The target is a ferrous iron transporter FeoA-like domain-containing protein from unclassified Chloroflexota, possibly a single domain of it.

Target sequence: MQSLPVIPLADLKSGESATISALKAGRNINARLSTLGFTPGVMIYMTHNYGHGPIVVTVRDTRIALGRGEAQTILVTREKE

Starting antibody Fv, numbered sequentially along each chain: VH: EVKLEESGGGLVQPGGSMKLSCAASGFDFSKYEMDWVRQSPEKGLEWVAEIYRPFGKLAIHYAESVKGRFTVSRDDSKSSVYLQMNSLRAEDTGIYYCSGDLFEYWGQGTLVTVSA VL: QVVLTQSPGIMSASPGEKVTITCSASSSVMAIYWFQQKPGTSPKLWIYSTSTLMSGVPARFRGSGSGTSYSLTISRMEAEDAATYYCQQNYLRPQTFGGGTKLEIK

A model of the two together, with the target as the first chain:
Amino acid sequence: MQSLPVIPLADLKSGESATISALKAGRNINARLSTLGFTPGVMIYMTHNYGHGPIVVTVRDTRIALGRGEAQTILVTREKE
Amino acid sequence: EVKLEESGGGLVQPGGSMKLSCAASGFDFSKYEMDWVRQSPEKGLEWVAEIYRPFGKLAIHYAESVKGRFTVSRDDSKSSVYLQMNSLRAEDTGIYYCSGDLFEYWGQGTLVTVSA
Amino acid sequence: QVVLTQSPGIMSASPGEKVTITCSASSSVMAIYWFQQKPGTSPKLWIYSTSTLMSGVPARFRGSGSGTSYSLTISRMEAEDAATYYCQQNYLRPQTFGGGTKLEIK
Repeated sequence: MQSLPVIPLADLKSGESATISALKAGRNINARLSTLGFTPGVMIYMTHNYGHGPIVVTVRDTRIALGRGEAQTILVTREKE
Repeated sequence: EVKLEESGGGLVQPGGSMKLSCAASGFDFSKYEMDWVRQSPEKGLEWVAEIYRPFGKLAIHYAESVKGRFTVSRDDSKSSVYLQMNSLRAEDTGIYYCSGDLFEYWGQGTLVTVSA
Repeated sequence: QVVLTQSPGIMSASPGEKVTITCSASSSVMAIYWFQQKPGTSPKLWIYSTSTLMSGVPARFRGSGSGTSYSLTISRMEAEDAATYYCQQNYLRPQTFGGGTKLEIK
């Protein structure tokens, strides 16, 4: 096995693709993220991560901005390079 | 350092065709979203197309004004993006920019003039 | 599509004046990007995700707003700030730009 290790979405670099493994925030935050489309198994493309400030991802062909704190609570498995 | 350089612009008659190229250097081209943006005095800045590669497969979107007439493509082995423009109209006149990493990087632009 | 309306279209400011440029969206967007463009050059990303300055952008610049109402502020105008500023949304397709605000130095 193996797939690459699970990492926070905040660590995904611009141009990389990943799949959501889990949400590790509290109940209210997880519910909001799920409403925005962040649920396990969903495919994500990192559209913009400049290393600081908010990130921008593409999920189901839709762009979504996230604060870095939120991005830390979304765990992903990176696509192999 | 990152560098984008557009080429292929010039004068063309209405109904004609033209292919623009954008050569990239200084970054891993295959990872980033690339966009074409054009600029004219009458319409200002206008997004034309985007191309990126989620999960290794191309994803491409066009502005409605160019859909069916323009085709964007990329050749990662040559670090290049292309814009094939067909059935050109006077309103397509402008400076065409290649941009990368969600508009972080821009080329110098290449002028396209569509005039009889 | 989301229409971005910038105001004013053109303005002048003396050195040291506070400058505010606005960008109004026809429907709510998640954030706005700002570009600076000087004559004869390509646009330059200046502020992204509403309020985050790009590296090398002077601290006198500030971006703010939410929903449909956004602004770029220069706390004290300097001669080098004379340029055209564009707002952009790139979250909803088609991606759209504002009409620009030409900022001149008096």

All structures and outcomes are computed rather than measured, so whether a change strengthens, weakens or maintains binding is a computational prediction.

The first trial combines leucine in place of heavy-chain Glu104 with aspartate in place of light-chain Asn90, and scores below the starting design. In the parent sequence, Glu104 of CDR-H3 rests against target Tyr50, and Asn90 of CDR-L3 forms a backbone hydrogen bond with target Arg63. The variant cannot be placed reliably on the target, so its contacts are unknown and neither change can be singled out as the cause.

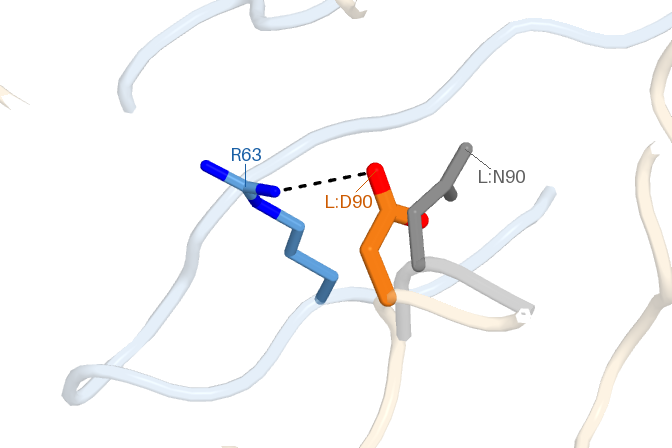
Aspartate in place of light-chain Asn90 near target Arg63, with the old side chain in gray, the new one in orange and target residues in blue. Dashes in these pictures mark polar contacts in a single prediction; the description keeps to bonds found in a majority of the models.

Leucine in place of heavy-chain Phe55 is strongly disfavored by the calculation. This CDR-H2 phenylalanine lies against target Ser17, Ala18, Met43 and Glu79 and makes a backbone hydrogen bond with Ser17. With leucine, no dependable binding geometry emerges. Both side chains are hydrophobic, which suggests that the patch needs the breadth of an aromatic ring as well.

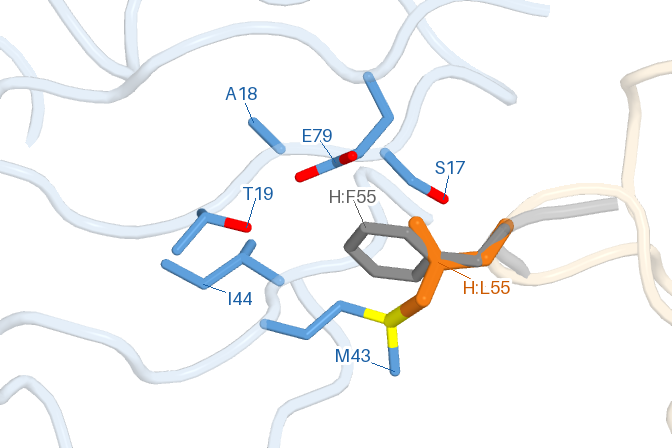
Leucine in place of heavy-chain Phe55, with target Ser17, Ala18, Met43 and Glu79.

Leucine in place of heavy-chain Arg53, also in CDR-H2, is predicted to destabilize the complex. The arginine only grazes target Ser17 and Tyr45, yet the variant's position on the target becomes uncertain. Such marginal contacts do not explain the loss, and an effect on the shape of the loop is one possibility.

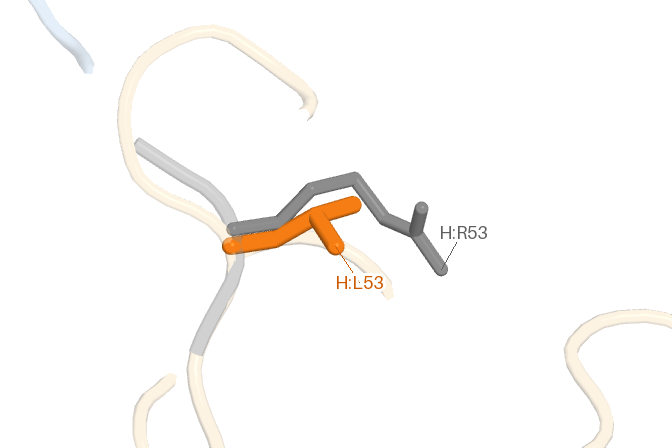
Leucine in place of heavy-chain Arg53, with no target residue near enough to be drawn.

Alanine in place of heavy-chain Gly56 scores level with the parent sequence. The CDR-H2 glycine has no consistent contact with the target, and the added methyl group just reaches target Glu79 and Glu81. Elsewhere, heavy-chain Glu104 takes over from light-chain Tyr33 as the hydrogen-bond partner of target His48, and light-chain Leu45 leaves target Tyr50. These shifts bring no net advantage, and the glycine is retained.

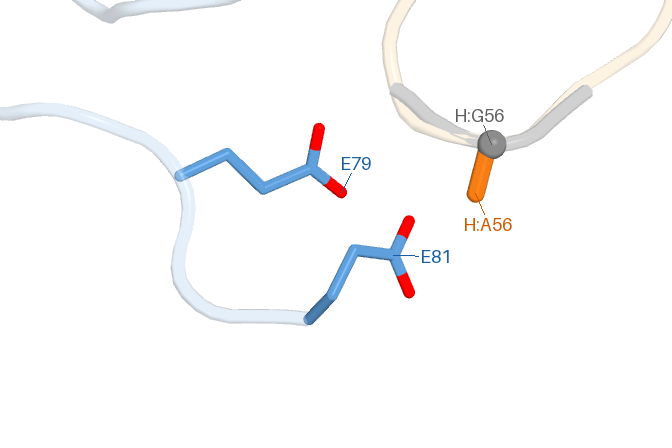
Alanine in place of heavy-chain Gly56, with target Glu79 and Glu81.

Arginine in place of the same heavy-chain Gly56 is neutral in the calculation. A positive charge might pair with target Glu79 or Glu81, but the arginine merely brushes them and forms no salt bridge. Since a small and a long side chain are both tolerated, the position probably lies at the open rim of the interface. The parent sequence is unchanged.

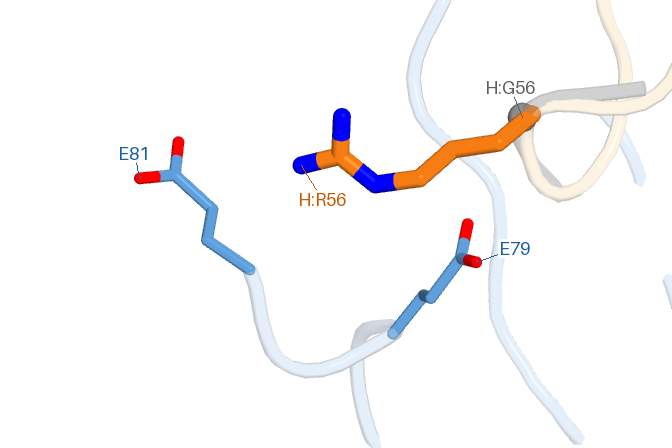
Arginine in place of heavy-chain Gly56, with target Glu79 and Glu81.

Glutamine in place of heavy-chain Leu102, together with isoleucine in place of light-chain Tyr91, scores about the same as the parent sequence. Leu102 of CDR-H3 covers target Thr47, His48 and Val56, whereas the polar glutamine keeps only His48. In CDR-L3, the isoleucine preserves the tyrosine's contacts with target Val56 and Arg63 but gives up Ala65. Heavy-chain Lys31 gains a salt bridge to target Glu81, and light-chain Tyr33 settles against target His48. The pair, whose separate effects this trial cannot resolve, is not carried forward.

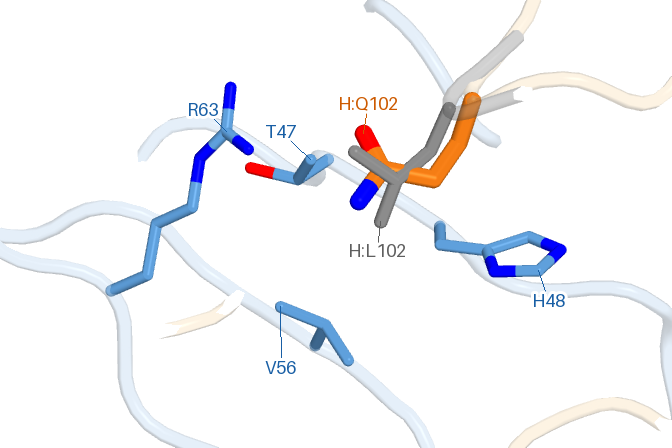
Glutamine in place of heavy-chain Leu102, with target Thr47, His48, Val56 and Arg63.

Lysine in place of light-chain Arg93 scores far below the parent sequence. This CDR-L3 arginine forms a salt bridge with target Asp61 and a hydrogen bond to its backbone, despite lying near the like charge of target Arg63. Lysine conserves the charge, but the resulting complex is poorly defined. The flat guanidinium group of arginine can donate hydrogen bonds in several directions, and may be needed to engage the side chain and backbone of Asp61 together.

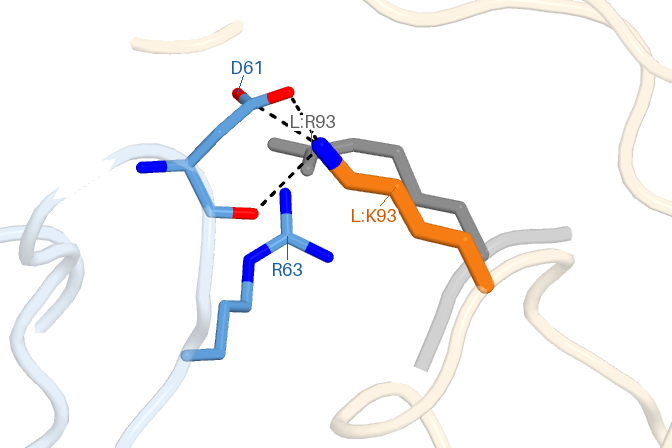
Lysine in place of light-chain Arg93, with target Asp61 and Arg63.

Isoleucine in place of light-chain Tyr91, now on its own, is favored by the calculation and enters the parent sequence. As before, contact with target Val56 and Arg63 persists, contact with Ala65 is lost, and light-chain Tyr33 comes to rest against target His48. A compact, branched side chain may fit the valine and the aliphatic stem of the arginine better than a ring does. The result also implies that glutamine at heavy-chain position 102 offset this benefit in the earlier pair.

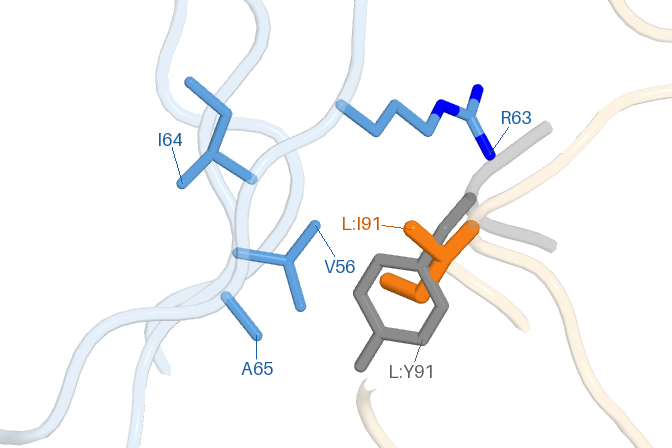
Isoleucine in place of light-chain Tyr91, with target Val56, Arg63, Ile64 and Ala65.

Serine in place of the new light-chain Ile91 is predicted to destabilize the complex. It loses target Val56 and only skims Arg63. Heavy-chain Tyr52 also parts from target Thr58, and the backbone hydrogen bonds linking heavy-chain Asp101 and Leu102 to target Tyr50 disappear. Taken together, tyrosine, isoleucine and serine suggest that this position is best filled by a nonpolar side chain of medium size.

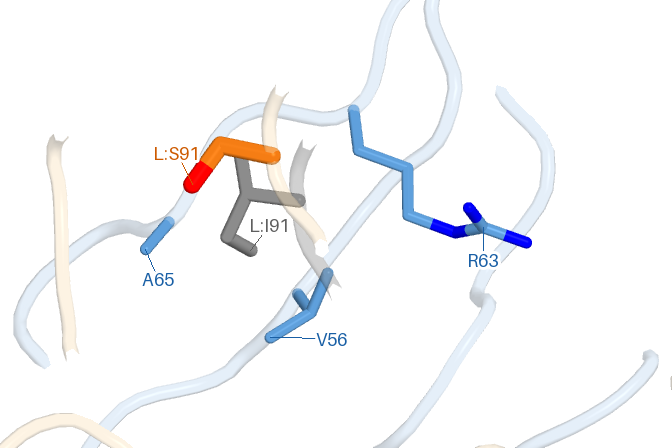
Serine in place of light-chain Ile91, with target Val56, Arg63 and Ala65.

Valine in place of heavy-chain Glu50, combined with arginine in place of heavy-chain Tyr52, is heavily disfavored by the calculation. In the parent CDR-H2, Glu50 forms a salt bridge with target Arg63, while Tyr52 lies against target Tyr45 and Thr58 and hydrogen bonds to Asp61. The variant has no trustworthy modelled arrangement. Removing an acid and adding a base near Arg63 plausibly spoils the charge complementarity, although the loss of the ring could also matter and the changes are not tested separately.

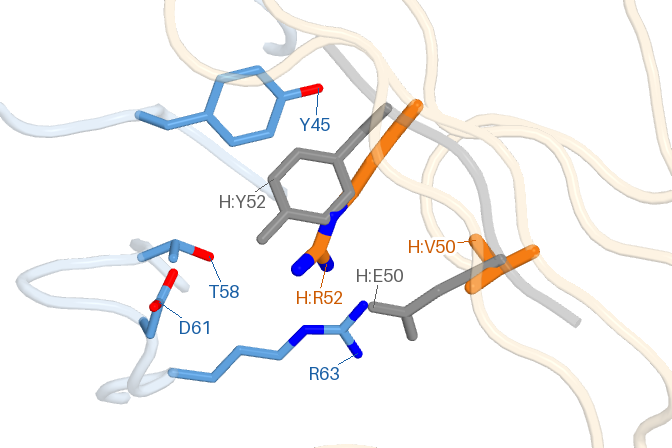
Valine in place of heavy-chain Glu50 and arginine in place of heavy-chain Tyr52, with target Tyr45, Thr58, Asp61 and Arg63.

Phenylalanine in place of heavy-chain Arg53, with histidine in place of light-chain Arg93, is predicted to destabilize the complex severely. The heavy-chain arginine has only glancing contact with target Ser17 and Tyr45, whereas the light-chain arginine holds target Asp61. The variant's contacts cannot be assigned with confidence. Histidine is shorter than arginine and mostly uncharged, so it is probably a poor partner for Asp61. However, both positions have already proved sensitive alone, and either change could contribute.

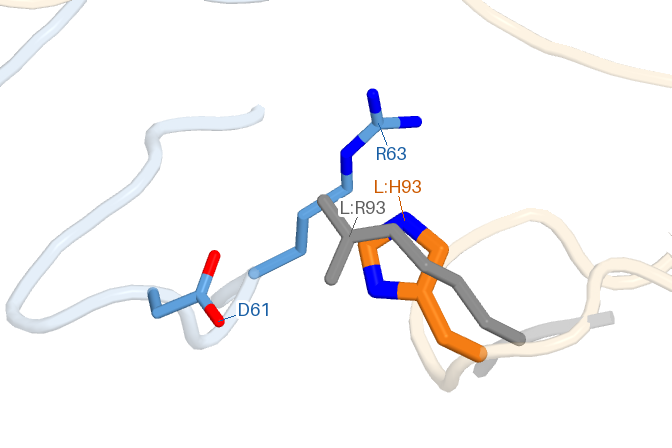
Histidine in place of light-chain Arg93, with target Asp61 and Arg63.

Tryptophan in place of light-chain Tyr33 scores above the parent sequence and is carried forward. The CDR-L1 tyrosine touches and hydrogen bonds to target His48, while the larger indole lies against target Val56 instead. Heavy-chain Glu104 now hydrogen bonds to His48, and light-chain Tyr48 reaches target Pro54. Around target Tyr50, a backbone hydrogen bond with light-chain Ser55 appears, while those with heavy-chain Asp101 and Leu102 are lost, as is the contact from light-chain Leu45. Better nonpolar cover of Val56, with His48 still paired, may account for the gain.

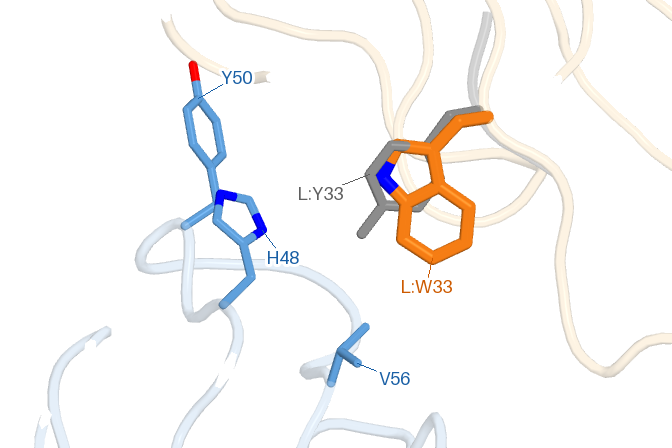
Tryptophan in place of light-chain Tyr33, with target His48, Tyr50 and Val56.

Asparagine in place of light-chain Ser49 scores well below the parent sequence, a large loss. Either residue at this CDR-L2 position contacts target Pro54. At target Tyr50, the backbone hydrogen bond with light-chain Ser55 is lost and contact with light-chain Leu45 returns. These modest differences do not explain the size of the effect, though the bulkier amide may be hard to accommodate beside the proline.

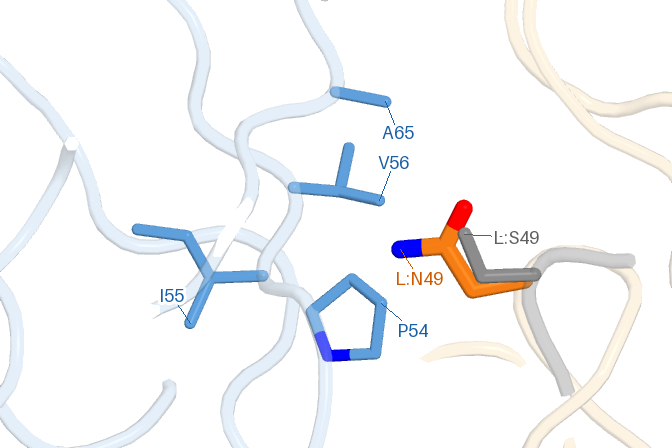
Asparagine in place of light-chain Ser49, with target Pro54, Ile55, Val56 and Ala65.

Histidine in place of heavy-chain Lys31, together with methionine in place of light-chain Tyr48, is predicted to stabilize the complex, and both changes join the parent sequence. In CDR-H1, histidine keeps the lysine's contact with target Gly15 and its backbone hydrogen bond with target Tyr45. In the light-chain framework, methionine retains target His48 and Tyr50 but no longer reaches Pro54. No new contact accounts for the improvement. A flexible methionine may adapt better to the target's rings, but the credit belongs to the pair.

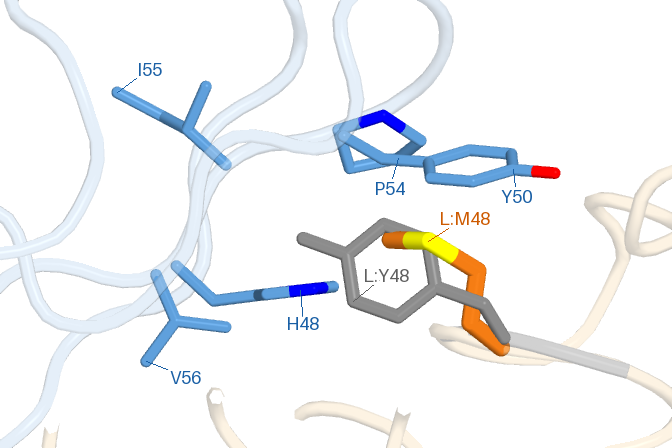
Methionine in place of light-chain Tyr48, with target His48, Tyr50 and Pro54.

Histidine in place of heavy-chain Pro54 leaves the predicted stability essentially unchanged. The CDR-H2 proline contacts only target Tyr45, whereas histidine also reaches Ser17, Met43 and Ile44 and hydrogen bonds to Ser17. Meanwhile, heavy-chain Phe55 loses its backbone hydrogen bond with that serine. The exchange, perhaps along with reduced loop rigidity, may cancel the benefit of wider contact, and the proline stays.

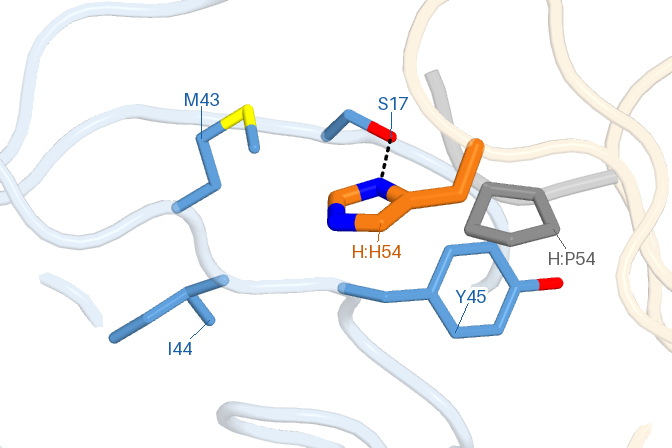
Histidine in place of heavy-chain Pro54, with target Ser17, Met43, Ile44 and Tyr45.

Isoleucine in place of heavy-chain Glu104 is strongly disfavored by the calculation. In the current parent sequence, the glutamate hydrogen bonds to target His48 and lies against Tyr50. Isoleucine touches His48 but cannot hydrogen bond through its side chain, and it loses Tyr50. The position therefore appears to need a polar acceptor, which is consistent with the earlier loss in the pair containing leucine here.

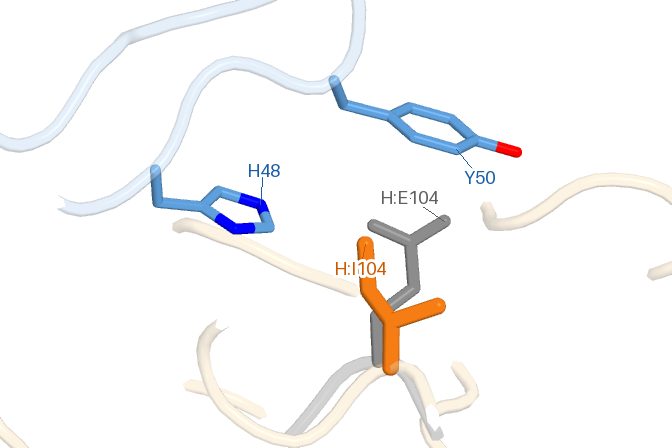
Isoleucine in place of heavy-chain Glu104, with target His48 and Tyr50.

Alanine in place of light-chain Ser55 scores on a par with the parent sequence. The backbone hydrogen bond between this CDR-L2 position and target Tyr50 survives, suggesting that the serine hydroxyl contributes little. With no gain, serine is kept.

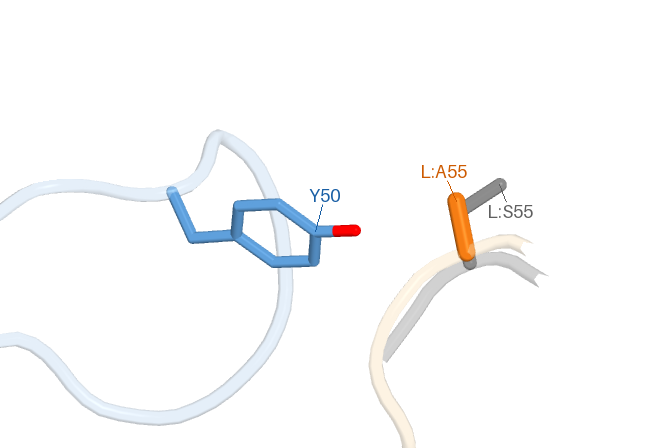
Alanine in place of light-chain Ser55, with target Tyr50.

Proline in place of heavy-chain Leu102 is predicted to destabilize the complex greatly. It keeps target Thr47 and His48 but, like glutamine, fails to contact Val56. Target His48 also loses its backbone hydrogen bond with heavy-chain Asp101 and its hydrogen bond with heavy-chain Glu104. Proline probably both shortens the hydrophobic reach and constrains CDR-H3 in a way that displaces its neighbors.

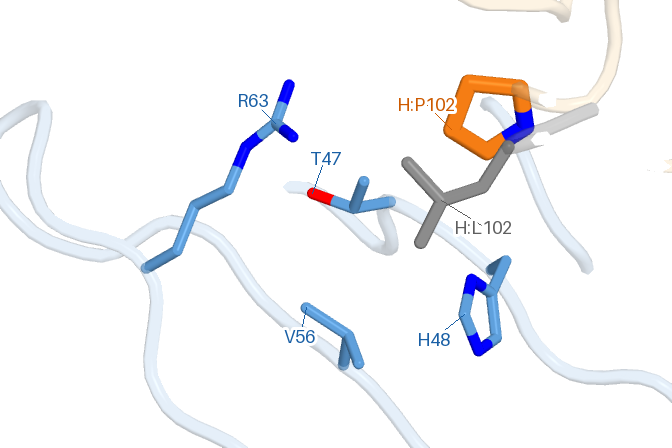
Proline in place of heavy-chain Leu102, with target Thr47, His48, Val56 and Arg63.

The best design carries heavy-chain His31 and light-chain Trp33, Met48 and Ile91. It scores far above the starting design, and its interface is modelled with confidence.

Final sequence: VH: EVKLEESGGGLVQPGGSMKLSCAASGFDFSHYEMDWVRQSPEKGLEWVAEIYRPFGKLAIHYAESVKGRFTVSRDDSKSSVYLQMNSLRAEDTGIYYCSGDLFEYWGQGTLVTVSA VL: QVVLTQSPGIMSASPGEKVTITCSASSSVMAIWWFQQKPGTSPKLWIMSTSTLMSGVPARFRGSGSGTSYSLTISRMEAEDAATYYCQQNILRPQTFGGGTKLEIK

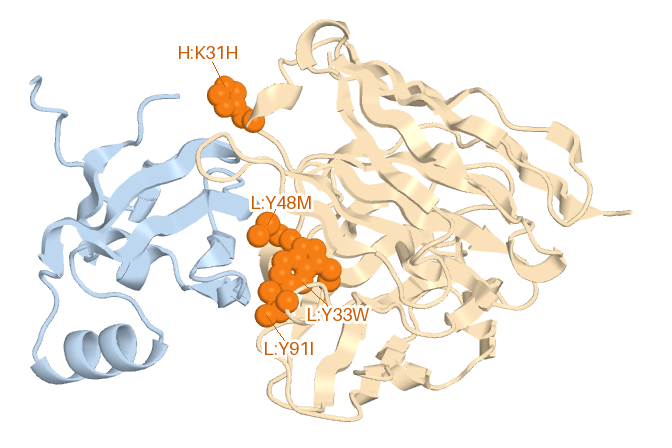
The final complex, with the target in pale blue, the binder in pale orange and the side chains that differ from the start as orange spheres.

The predictions favor a binder that surrounds target Val56 with nonpolar side chains: leucine at heavy-chain 102, tryptophan at light-chain 33 and a medium-sized isoleucine at light-chain 91. Nearby, target His48 and Tyr50 are best served by a hydrogen-bonding glutamate at heavy-chain 104. They also accept methionine at light-chain 48, whose benefit is seen only together with heavy-chain His31. On the patch around target Ser17 and Met43, the calculation prefers an aromatic ring at heavy-chain 55.

At the charged site, the predictions favor arginine specifically at light-chain 93 for target Asp61. The best design also retains heavy-chain Glu33 and Glu50 opposite target Arg63, and heavy-chain Tyr52 against target Tyr45, although none of these is tested alone.

The changes to avoid, by these predictions, are polar residues or proline in the cluster around target Val56, an aliphatic residue at heavy-chain 104, and replacement of heavy-chain Arg53. Even the conservative-looking leucine at heavy-chain 55, lysine at light-chain 93 and asparagine at light-chain 49 are costly. Heavy-chain 54 and 56 and light-chain 55 tolerate the changes tried, but offer no predicted gain.